The target is 50S ribosomal protein L30 from Candidatus Woesearchaeota, a component of the large ribosomal subunit. The binder is a 124-residue nanobody.

Target sequence: MAKKQKAQDQQVVGEDSTLKELRQKITDNKVVLGTERVLKALREQAVERVLVARNCPDQIRNDLVHYAALVNIPIITLGLNNEELGVFCKKNFFVSVLATQ

Starting nanobody: QVQLVESGGSLVQPGGSLRLSCAASGRAYLLKTMGWFRQAPGKEREFVAAIKLRGGSTNYADSAKGRFTLSRDNTKNTVYLQMNSLKPDDTAVYYCAADIPILTSFGESDFDYWGQGTQVTVSS

Here is the predicted structure of the unmutated complex.
Amino acid sequence: MAKKQKAQDQQVVGEDSTLKELRQKITDNKVVLGTERVLKALREQAVERVLVARNCPDQIRNDLVHYAALVNIPIITLGLNNEELGVFCKKNFFVSVLATQ
Amino acid sequence: QVQLVESGGSLVQPGGSLRLSCAASGRAYLLKTMGWFRQAPGKEREFVAAIKLRGGSTNYADSAKGRFTLSRDNTKNTVYLQMNSLKPDDTAVYYCAADIPILTSFGESDFDYWGQGTQVTVSS
């Protein structure tokens, strides 16, 4: 008989698994923080995917969409705002943009 | 950035009751999940209960269901674990845990913030 876990009855749209993977990448030092560093990493084709905060400015998001499309890298919008994402990444600054490697 | 402080651990007799509290400070307003784990001597830290701070939805480990109730003070970043019908098997250090995102799985590695623990001993 399978043990019932009430937490497994609730579906979160992609975010739970994404944040777990991100946490592991942070622990492994396989993240790049900040728009300029992410754009550089995209040009070097050293990016698995790009993640942006819920409140990432449209101008920055549009630039990222353009350059990530050139190298076929997915962009994920997180439910965390830039303050929350900064703390999630263990930083004392806000993070609007990051990339995993 | 976030500090968690547990209180309320004590020596109680079997069948007794105890209420643990965990106060979050610092940037605690960012937290969306809080909960409790416990660790008995020689055992791994195990999940007890968690609550989503928005909405109040709770999840309990099988060992806690029916005996423990997790609640929160809506005006504070504080959660309470009411433990009833305590058994010697409940003897452990109880740890408060918390995380910024809403969690749907409750492993030890899913929580970023931890308190220092409070000892609960159930013995005659």
């Amino acid at each position: 008989m399978a043990k019932k876990q009430k937490a497994q009855d609730q579906q979160v749209v992609g975010e739970d698994s994404t944040l777990k993977e991100l946490r592991q990448k942070i622990t492994d030092n396989k993240v790049v923080l900040g728009t300029e560093r992410v754009l550089k990493a995209l040009r070097e084709q050293a990016v698995e995917r790009v993640l942006v905060a819920r409140n990432c400015p449209d101008q920055i998001r549009n630039d990222l969409v353009h350059y990530a499309a050139l190298v076929n890298i997915p962009i994920i919008t997180l439910g965390l705002n830039n303050e929350e994402l900064g703390v999630f990444c263990k930083k004392n600054f806000f993070v609007s943009v990051l990339a995993t490697q | 950035q976030v500090q968690l402080v547990e209180s309320g651990g004590s020596l109680v007799q079997p069948g007794g009751s105890l209420r643990l509290s965990c106060a979050a400070s610092g940037r605690a307003y960012l937290l969306k999940t809080m909960g409790w784990f416990r660790q008995a001597p020689g055992k791994e830290r195990e999940f007890v209960a968690a609550i989503k701070l928005r909405g109040g939805s709770t999840n309990y480990a099988d060992s806690a269901k029916g005996r423990f109730t997790l609640s929160r003070d809506n005006t504070k970043n504080t959660v309470y674990l009411q433990m009833n019908s305590l058994k010697p098997d409940d003897t452990a250090v109880y740890y408060c845990a918390a995380d910024i995102p809403i969690l749907t799985s409750f492993g030890e590695s899913d929580f970023d913030y931890w308190g220092q623990g409070t000892q609960v001993t159930v013995s005659s």

The site comprises the target's helical residues D16, L19, K20, R23, E83, E84, V87 and F88, and its loop residues Q8, Q11, V13, L80, K90 and K91. Numbering runs sequentially along each chain and follows no antibody scheme.

All structures and binding effects here are computed, and none has been tested experimentally. Each step makes one or two substitutions in the best nanobody so far, called the reference, and is compared with it.

## Step 1: L103F

The binder's L103, in CDR3, has no stable contact with the target. Is L103F likely to make the binder stickier?

Result: Yes, likely stickier, and L103F enters the reference. F103 packs against target D16, L19 and K20, although binder D110 loses a backbone hydrogen bond to target R23. The larger ring probably reaches a helix surface that leucine leaves uncovered.

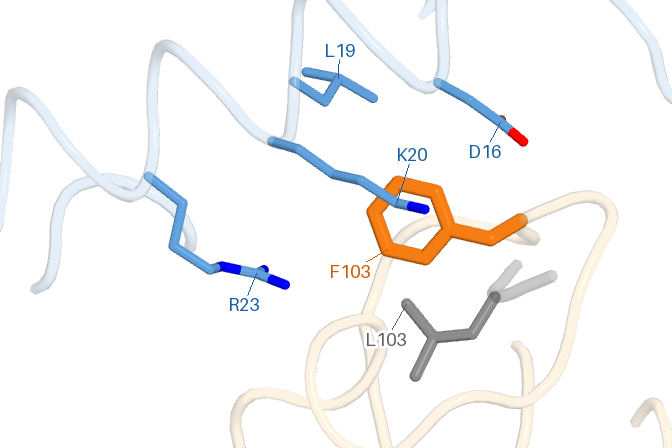
L103F beside target D16, L19, K20 and R23, with the old side chain gray, the new one orange and target residues blue. Here and below, any dashes link polar atoms that lie close in one sampled model; only those that persist from model to model count as bonds in the text.

## Step 2: F111S

F111, in CDR3, only grazes target R23. Does F111S leave predicted binding better or worse?

Result: Far worse, and the variant is dropped. The model finds no reliable pose for it. So light a contact cannot explain the loss, but the ring may support the shape of CDR3 in a way that small, polar serine cannot.

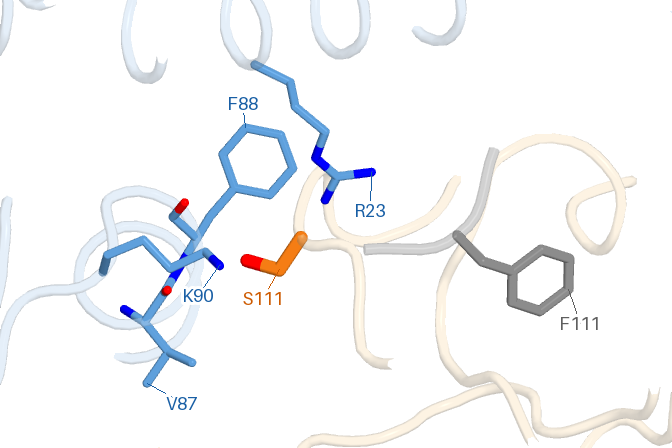
F111S with target R23, V87, F88 and K90.

## Step 3: K52T

K52, in CDR2, makes no lasting target contact. True or false: with K52T, the binder is predicted to bind less well?

Result: False; it is predicted to bind about as well, and the reference keeps K52. The pose shifts, but threonine also stays clear of the target, suggesting that this positive charge contributes little.

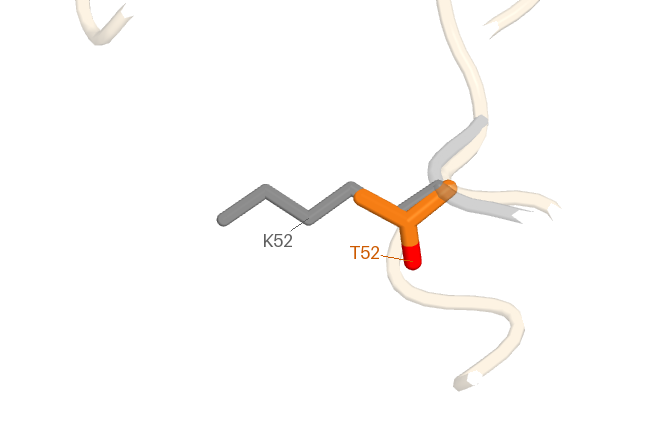
K52T, with no target residue near enough to draw.

## Step 4: P101I

P101, in CDR3, rests against target L19 and F88. What happens to predicted binding with P101I?

Result: It stays about level, so proline remains. I101 keeps both neighbors and adds target L80, while binder I100 gains target F88. Isoleucine suits this hydrophobic patch chemically, yet the added contacts bring no clear benefit.

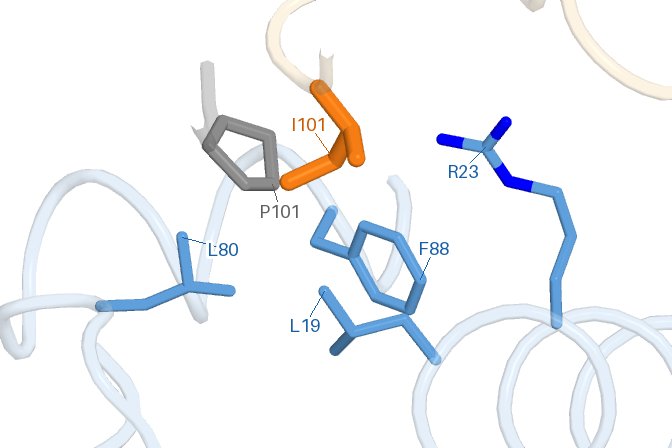
P101I with target L19, R23, L80 and F88.

## Step 5: P101F and F103K

In CDR3, P101 lies against target L19 and F88, and F103 against target D16, L19 and K20. Are P101F and F103K together likely to make the binder stickier?

Result: No, likely far less sticky, with no dependable pose; neither is kept. Phenylalanine may crowd position 101, while lysine gives up the ring at 103 and brings positive charge near target K20 and R23. Either or both could be responsible.

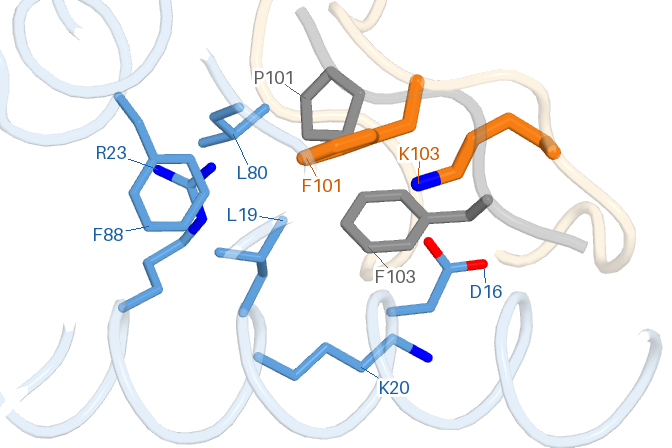
P101F and F103K with target D16, L19, K20, R23, L80 and F88.

## Step 6: Y29F

Y29, in CDR1, packs against target E83 and hydrogen-bonds to it. Is predicted binding better or worse with Y29F?

Result: Much worse, so tyrosine stays. The variant cannot be placed on the target with confidence. Phenylalanine lacks only the hydroxyl, which suggests that the hydrogen bond to E83 is an important anchor.

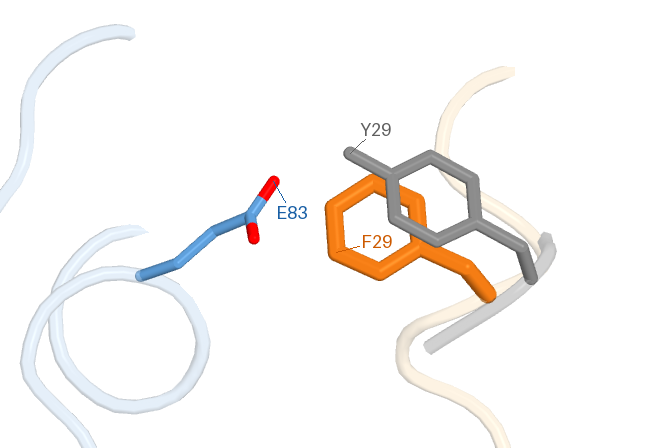
Y29F beside target E83.

## Step 7: P101V

The reference still has P101 against target L19 and F88. True or false: P101V weakens predicted binding?

Result: False; it is predicted to bind better, and P101V joins the reference. V101 touches target L19, L80 and F88, binder I100 gains target F88, and binder F103 reaches target R23. Isoleucine touched the same patch without benefit, so contacts do not fully explain the difference. The smaller valine may simply fit more comfortably.

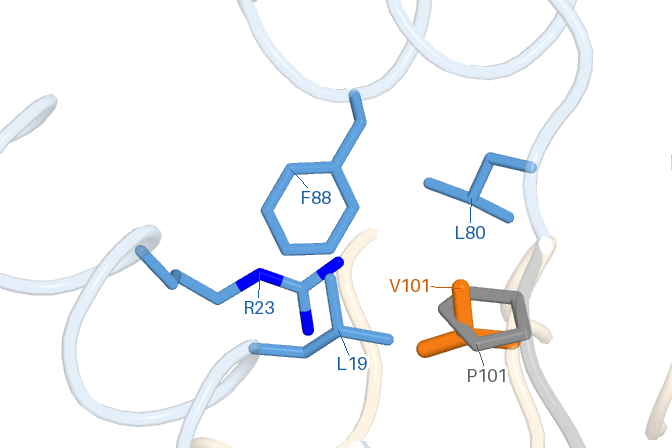
P101V with target L19, R23, L80 and F88.

## Step 8: I100D and D110F

In CDR3, I100 packs against target E84, V87 and F88, while D110 forms a salt bridge with target K20. How does predicted binding respond to I100D with D110F?

Result: It falls sharply, and both are discarded. No trustworthy pose emerges. Aspartate puts negative charge beside hydrophobic residues and E84, and phenylalanine cannot form the salt bridge. Both are plausible causes, and this step cannot separate them.

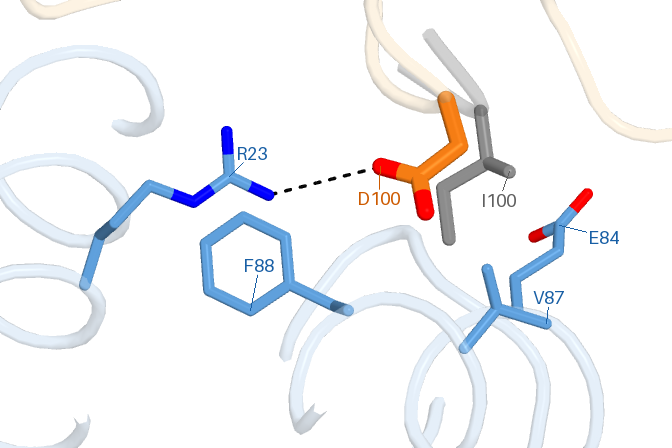
I100D, one of the two substitutions, with target R23, E84, V87 and F88.

## Step 9: Y113T

Y113, at the end of CDR3, brushes target V87. Is Y113T likely to make the binder stickier?

Result: No, likely unchanged, and it is not adopted. T113 has no persistent target contact, and binder F103 loses its packing on target R23. Both contacts appear dispensable.

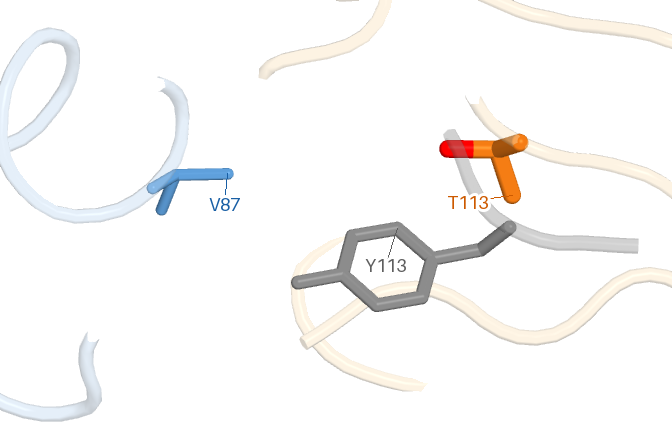
Y113T near target V87.

## Step 10: D99P and T104Q

In CDR3, D99 forms a salt bridge with target R23, and T104 hydrogen-bonds to target D16, including through the backbone. Do D99P and T104Q leave predicted binding better or worse?

Result: Far worse, with no credible pose, so the reference stands. Proline removes the charge and constrains the backbone, while glutamine may be too long for the close approach to D16. Their separate effects are unknown.

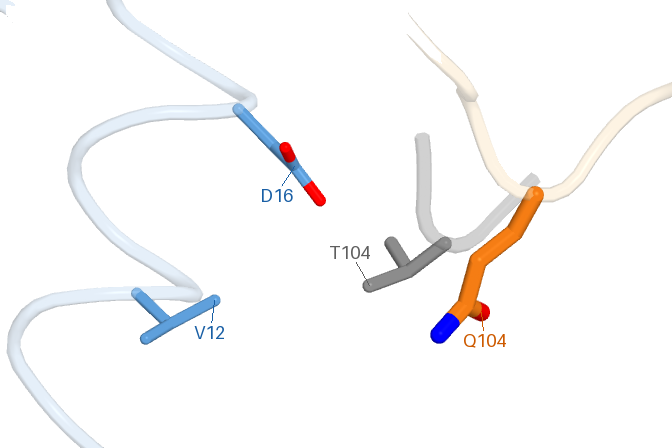
T104Q, one of the two substitutions, with target V12 and D16.

## Step 11: F103L

F103 now lies across target D16, L19, K20 and R23. True or false: with F103L, predicted binding no longer matches the reference?

Result: True, it is predicted to bind less well, and F103 stays. Leucine only skims target D16. Binder D110 regains its backbone hydrogen bond to target R23, but binder T104 loses its own to D16. This mirrors step 1 and suggests that the ring still matters alongside V101.

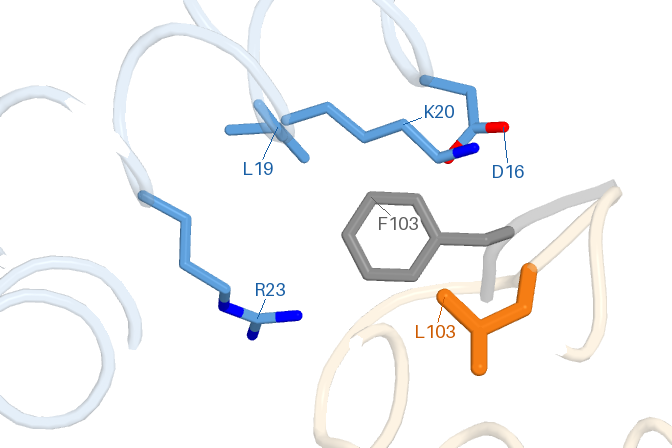
F103L with target D16, L19, K20 and R23.

## Step 12: I100R

I100 sits against target E84, V87 and F88. What happens to predicted binding with I100R alone?

Result: It drops steeply, and isoleucine is retained. The model settles on no convincing pose. Arginine could in principle pair with E84, but its long, charged side chain probably fits poorly against V87 and F88, with target R23 nearby.

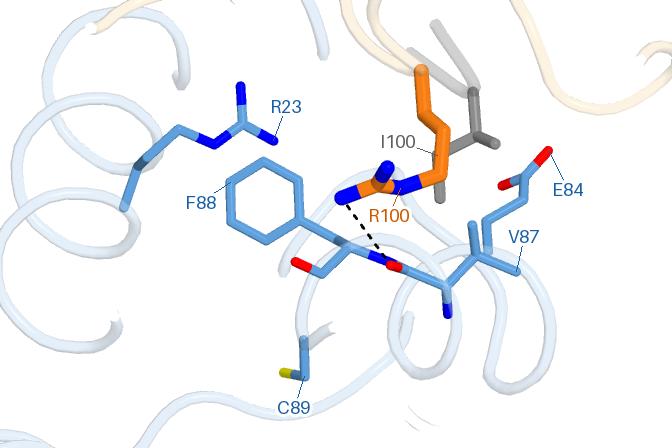
I100R with target R23, E84, V87, F88 and C89.

## Step 13: R27H and D112E

R27, in CDR1, packs against target E83 and forms a salt bridge with it. D112, in CDR3, pairs with target R23. Are R27H and D112E together likely to make the binder stickier?

Result: Yes, likely much stickier, and both enter the reference. H27 packs on target V87 instead of E83. E112 packs against target R23 and forms salt bridges with both R23 and K90, and binder Q1 gains packing on K90. Meanwhile, binder F103 loses R23 and binder S105 loses its hydrogen bond to target K20.

Glutamate's extra reach may help it span the two basic residues, although aspartate managed that in the starting design. Neither substitution is tested alone, so the credit belongs to the pair.

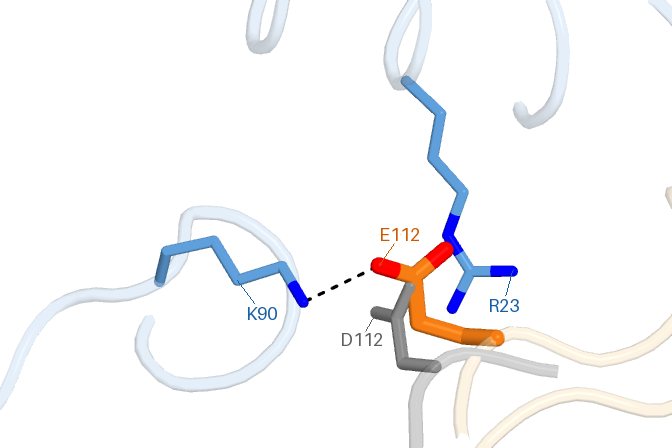
D112E, one of the two substitutions, with target R23 and K90.

## Step 14: N59H and T104S

N59, in CDR2, has no regular target contact, while T104, in CDR3, hydrogen-bonds to target D16. Is predicted binding better or worse with N59H and T104S?

Result: Neither; it looks about equal, and the pair is left out. H59 also stays off the target, and S104 preserves the hydrogen bonds to D16. Serine retains the hydroxyl, so threonine's methyl group seems unnecessary.

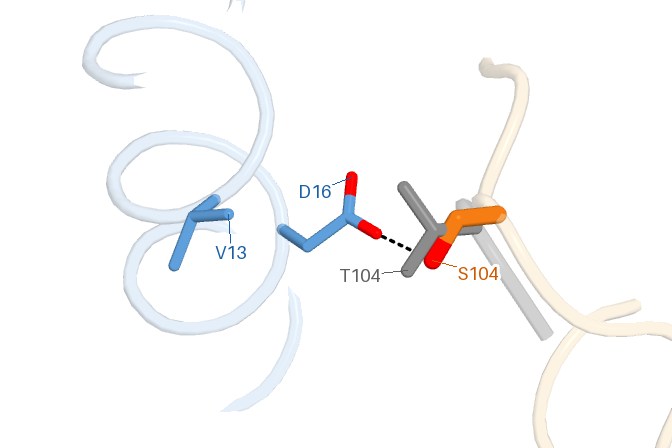
T104S, one of the two substitutions, with target V13 and D16.

## Step 15: R54S

R54, in CDR2, hydrogen-bonds to target Q8. True or false: R54S lowers predicted binding?

Result: False; predicted binding is about as good, and the reference keeps R54. Serine loses touch with the target at no evident cost. A hydrogen bond to a loop near the chain's end may be worth little because water can readily replace it.

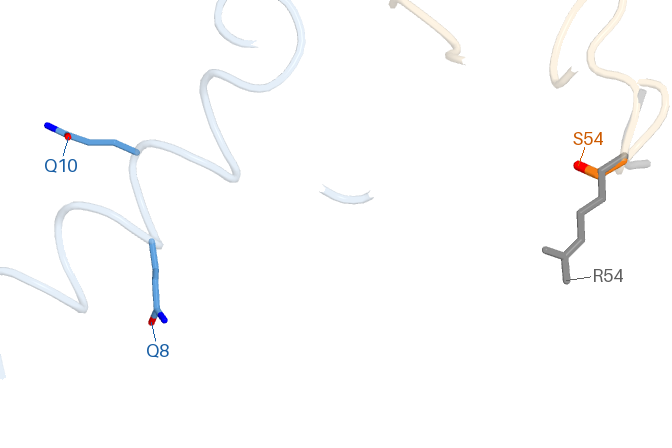
R54S with target Q8 and Q10.

## Step 16: L30F

L30, in CDR1, packs against target E83, E84 and V87. What does L30F do to predicted binding?

Result: It decreases, so leucine stays. F30 keeps E83 and V87 but loses E84. Binder H27 also loses target V87, and binder Y29 loses both its packing and its hydrogen bond with target E83. The bulkier ring probably displaces its CDR1 neighbors.

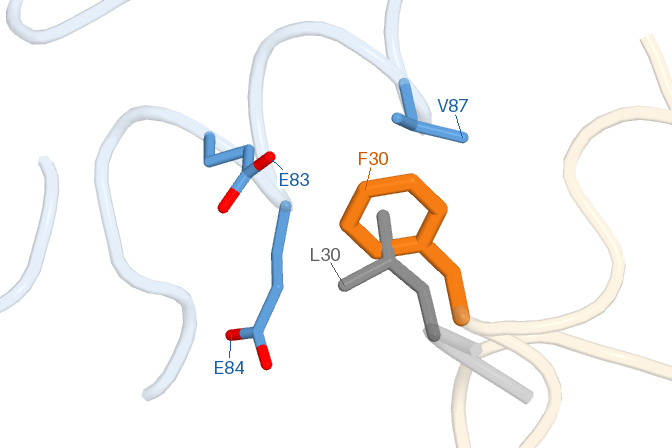
L30F with target E83, E84 and V87.

## Step 17: F106Y

F106, in CDR3, makes no consistent target contact. Is F106Y likely to make the binder stickier?

Result: No, likely unchanged, and it is not carried forward. Y106 also stays away from the target, so its hydroxyl finds no partner there. Binder S109 gains a hydrogen bond to target K20 without a clear benefit.

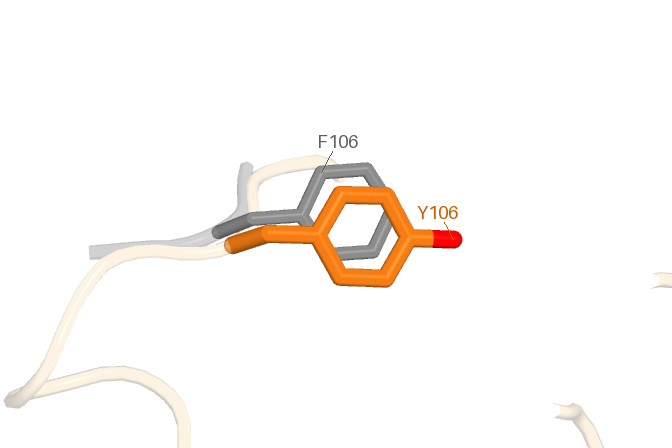
F106Y, with no target residue close enough to show.

## Step 18: I102V

I102, in CDR3, lightly touches target Q11 and D16. Does I102V leave predicted binding better or worse?

Result: Neither; it looks about equal, and isoleucine remains. V102 still grazes D16 but no longer Q11. Trimming one carbon probably matters little at the edge of the interface.

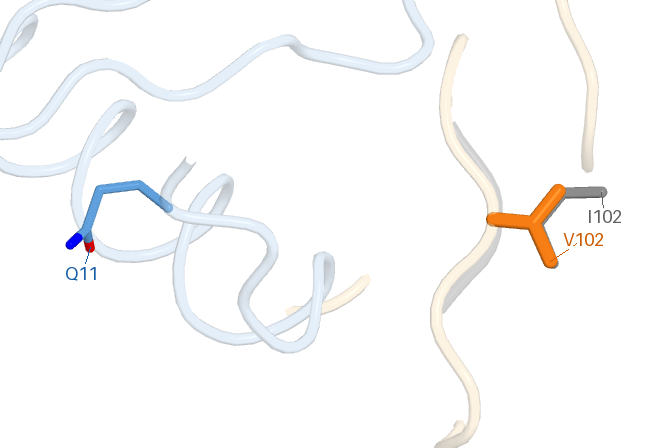
I102V near target Q11.

## What this target wants from a binder

The best design overall is the reference from step 13, carrying R27H, P101V, L103F and D112E. It is predicted to bind far better than the starting nanobody, with a confidently modeled interface.

Final nanobody: QVQLVESGGSLVQPGGSLRLSCAASGHAYLLKTMGWFRQAPGKEREFVAAIKLRGGSTNYADSAKGRFTLSRDNTKNTVYLQMNSLKPDDTAVYYCAADIVIFTSFGESDFEYWGQGTQVTVSS

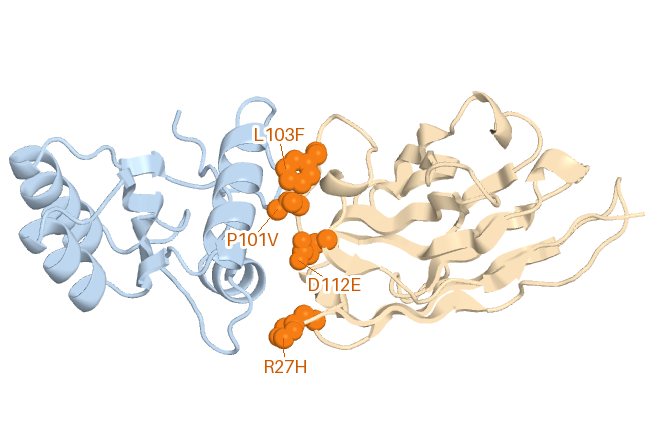
The whole final complex, with the target pale blue, the binder pale orange and side chains that differ from the start as orange spheres.

The predictions favor a hydrophobic center with well-fitted side chains. Binder I100 covers target V87 and F88, compact V101 meets target L19, L80 and F88, and aromatic F103 lies along target D16, L19 and K20.

Around that center, the favored design matches the target's charges. Acidic binder residues D99, D110 and E112 face target R23, K20 and K90, while binder K32 pairs with target E84, though none of these is changed on its own. Binder position 104 offers target D16 a small hydroxyl side chain, either threonine or serine. In CDR1, the predictions favor tyrosine at 29 for target E83, leucine at 30, and histidine at 27 in combination with E112.

They disfavor arginine at binder position 100, leucine at 103, phenylalanine at 29 or 30, and serine at 111, even though F111 scarcely meets the target. The pairs P101F with F103K, I100D with D110F, and D99P with T104Q also fare badly. Binder positions 52, 54, 59, 102, 106 and 113 tolerate the substitutions tried, but offer no predicted gain.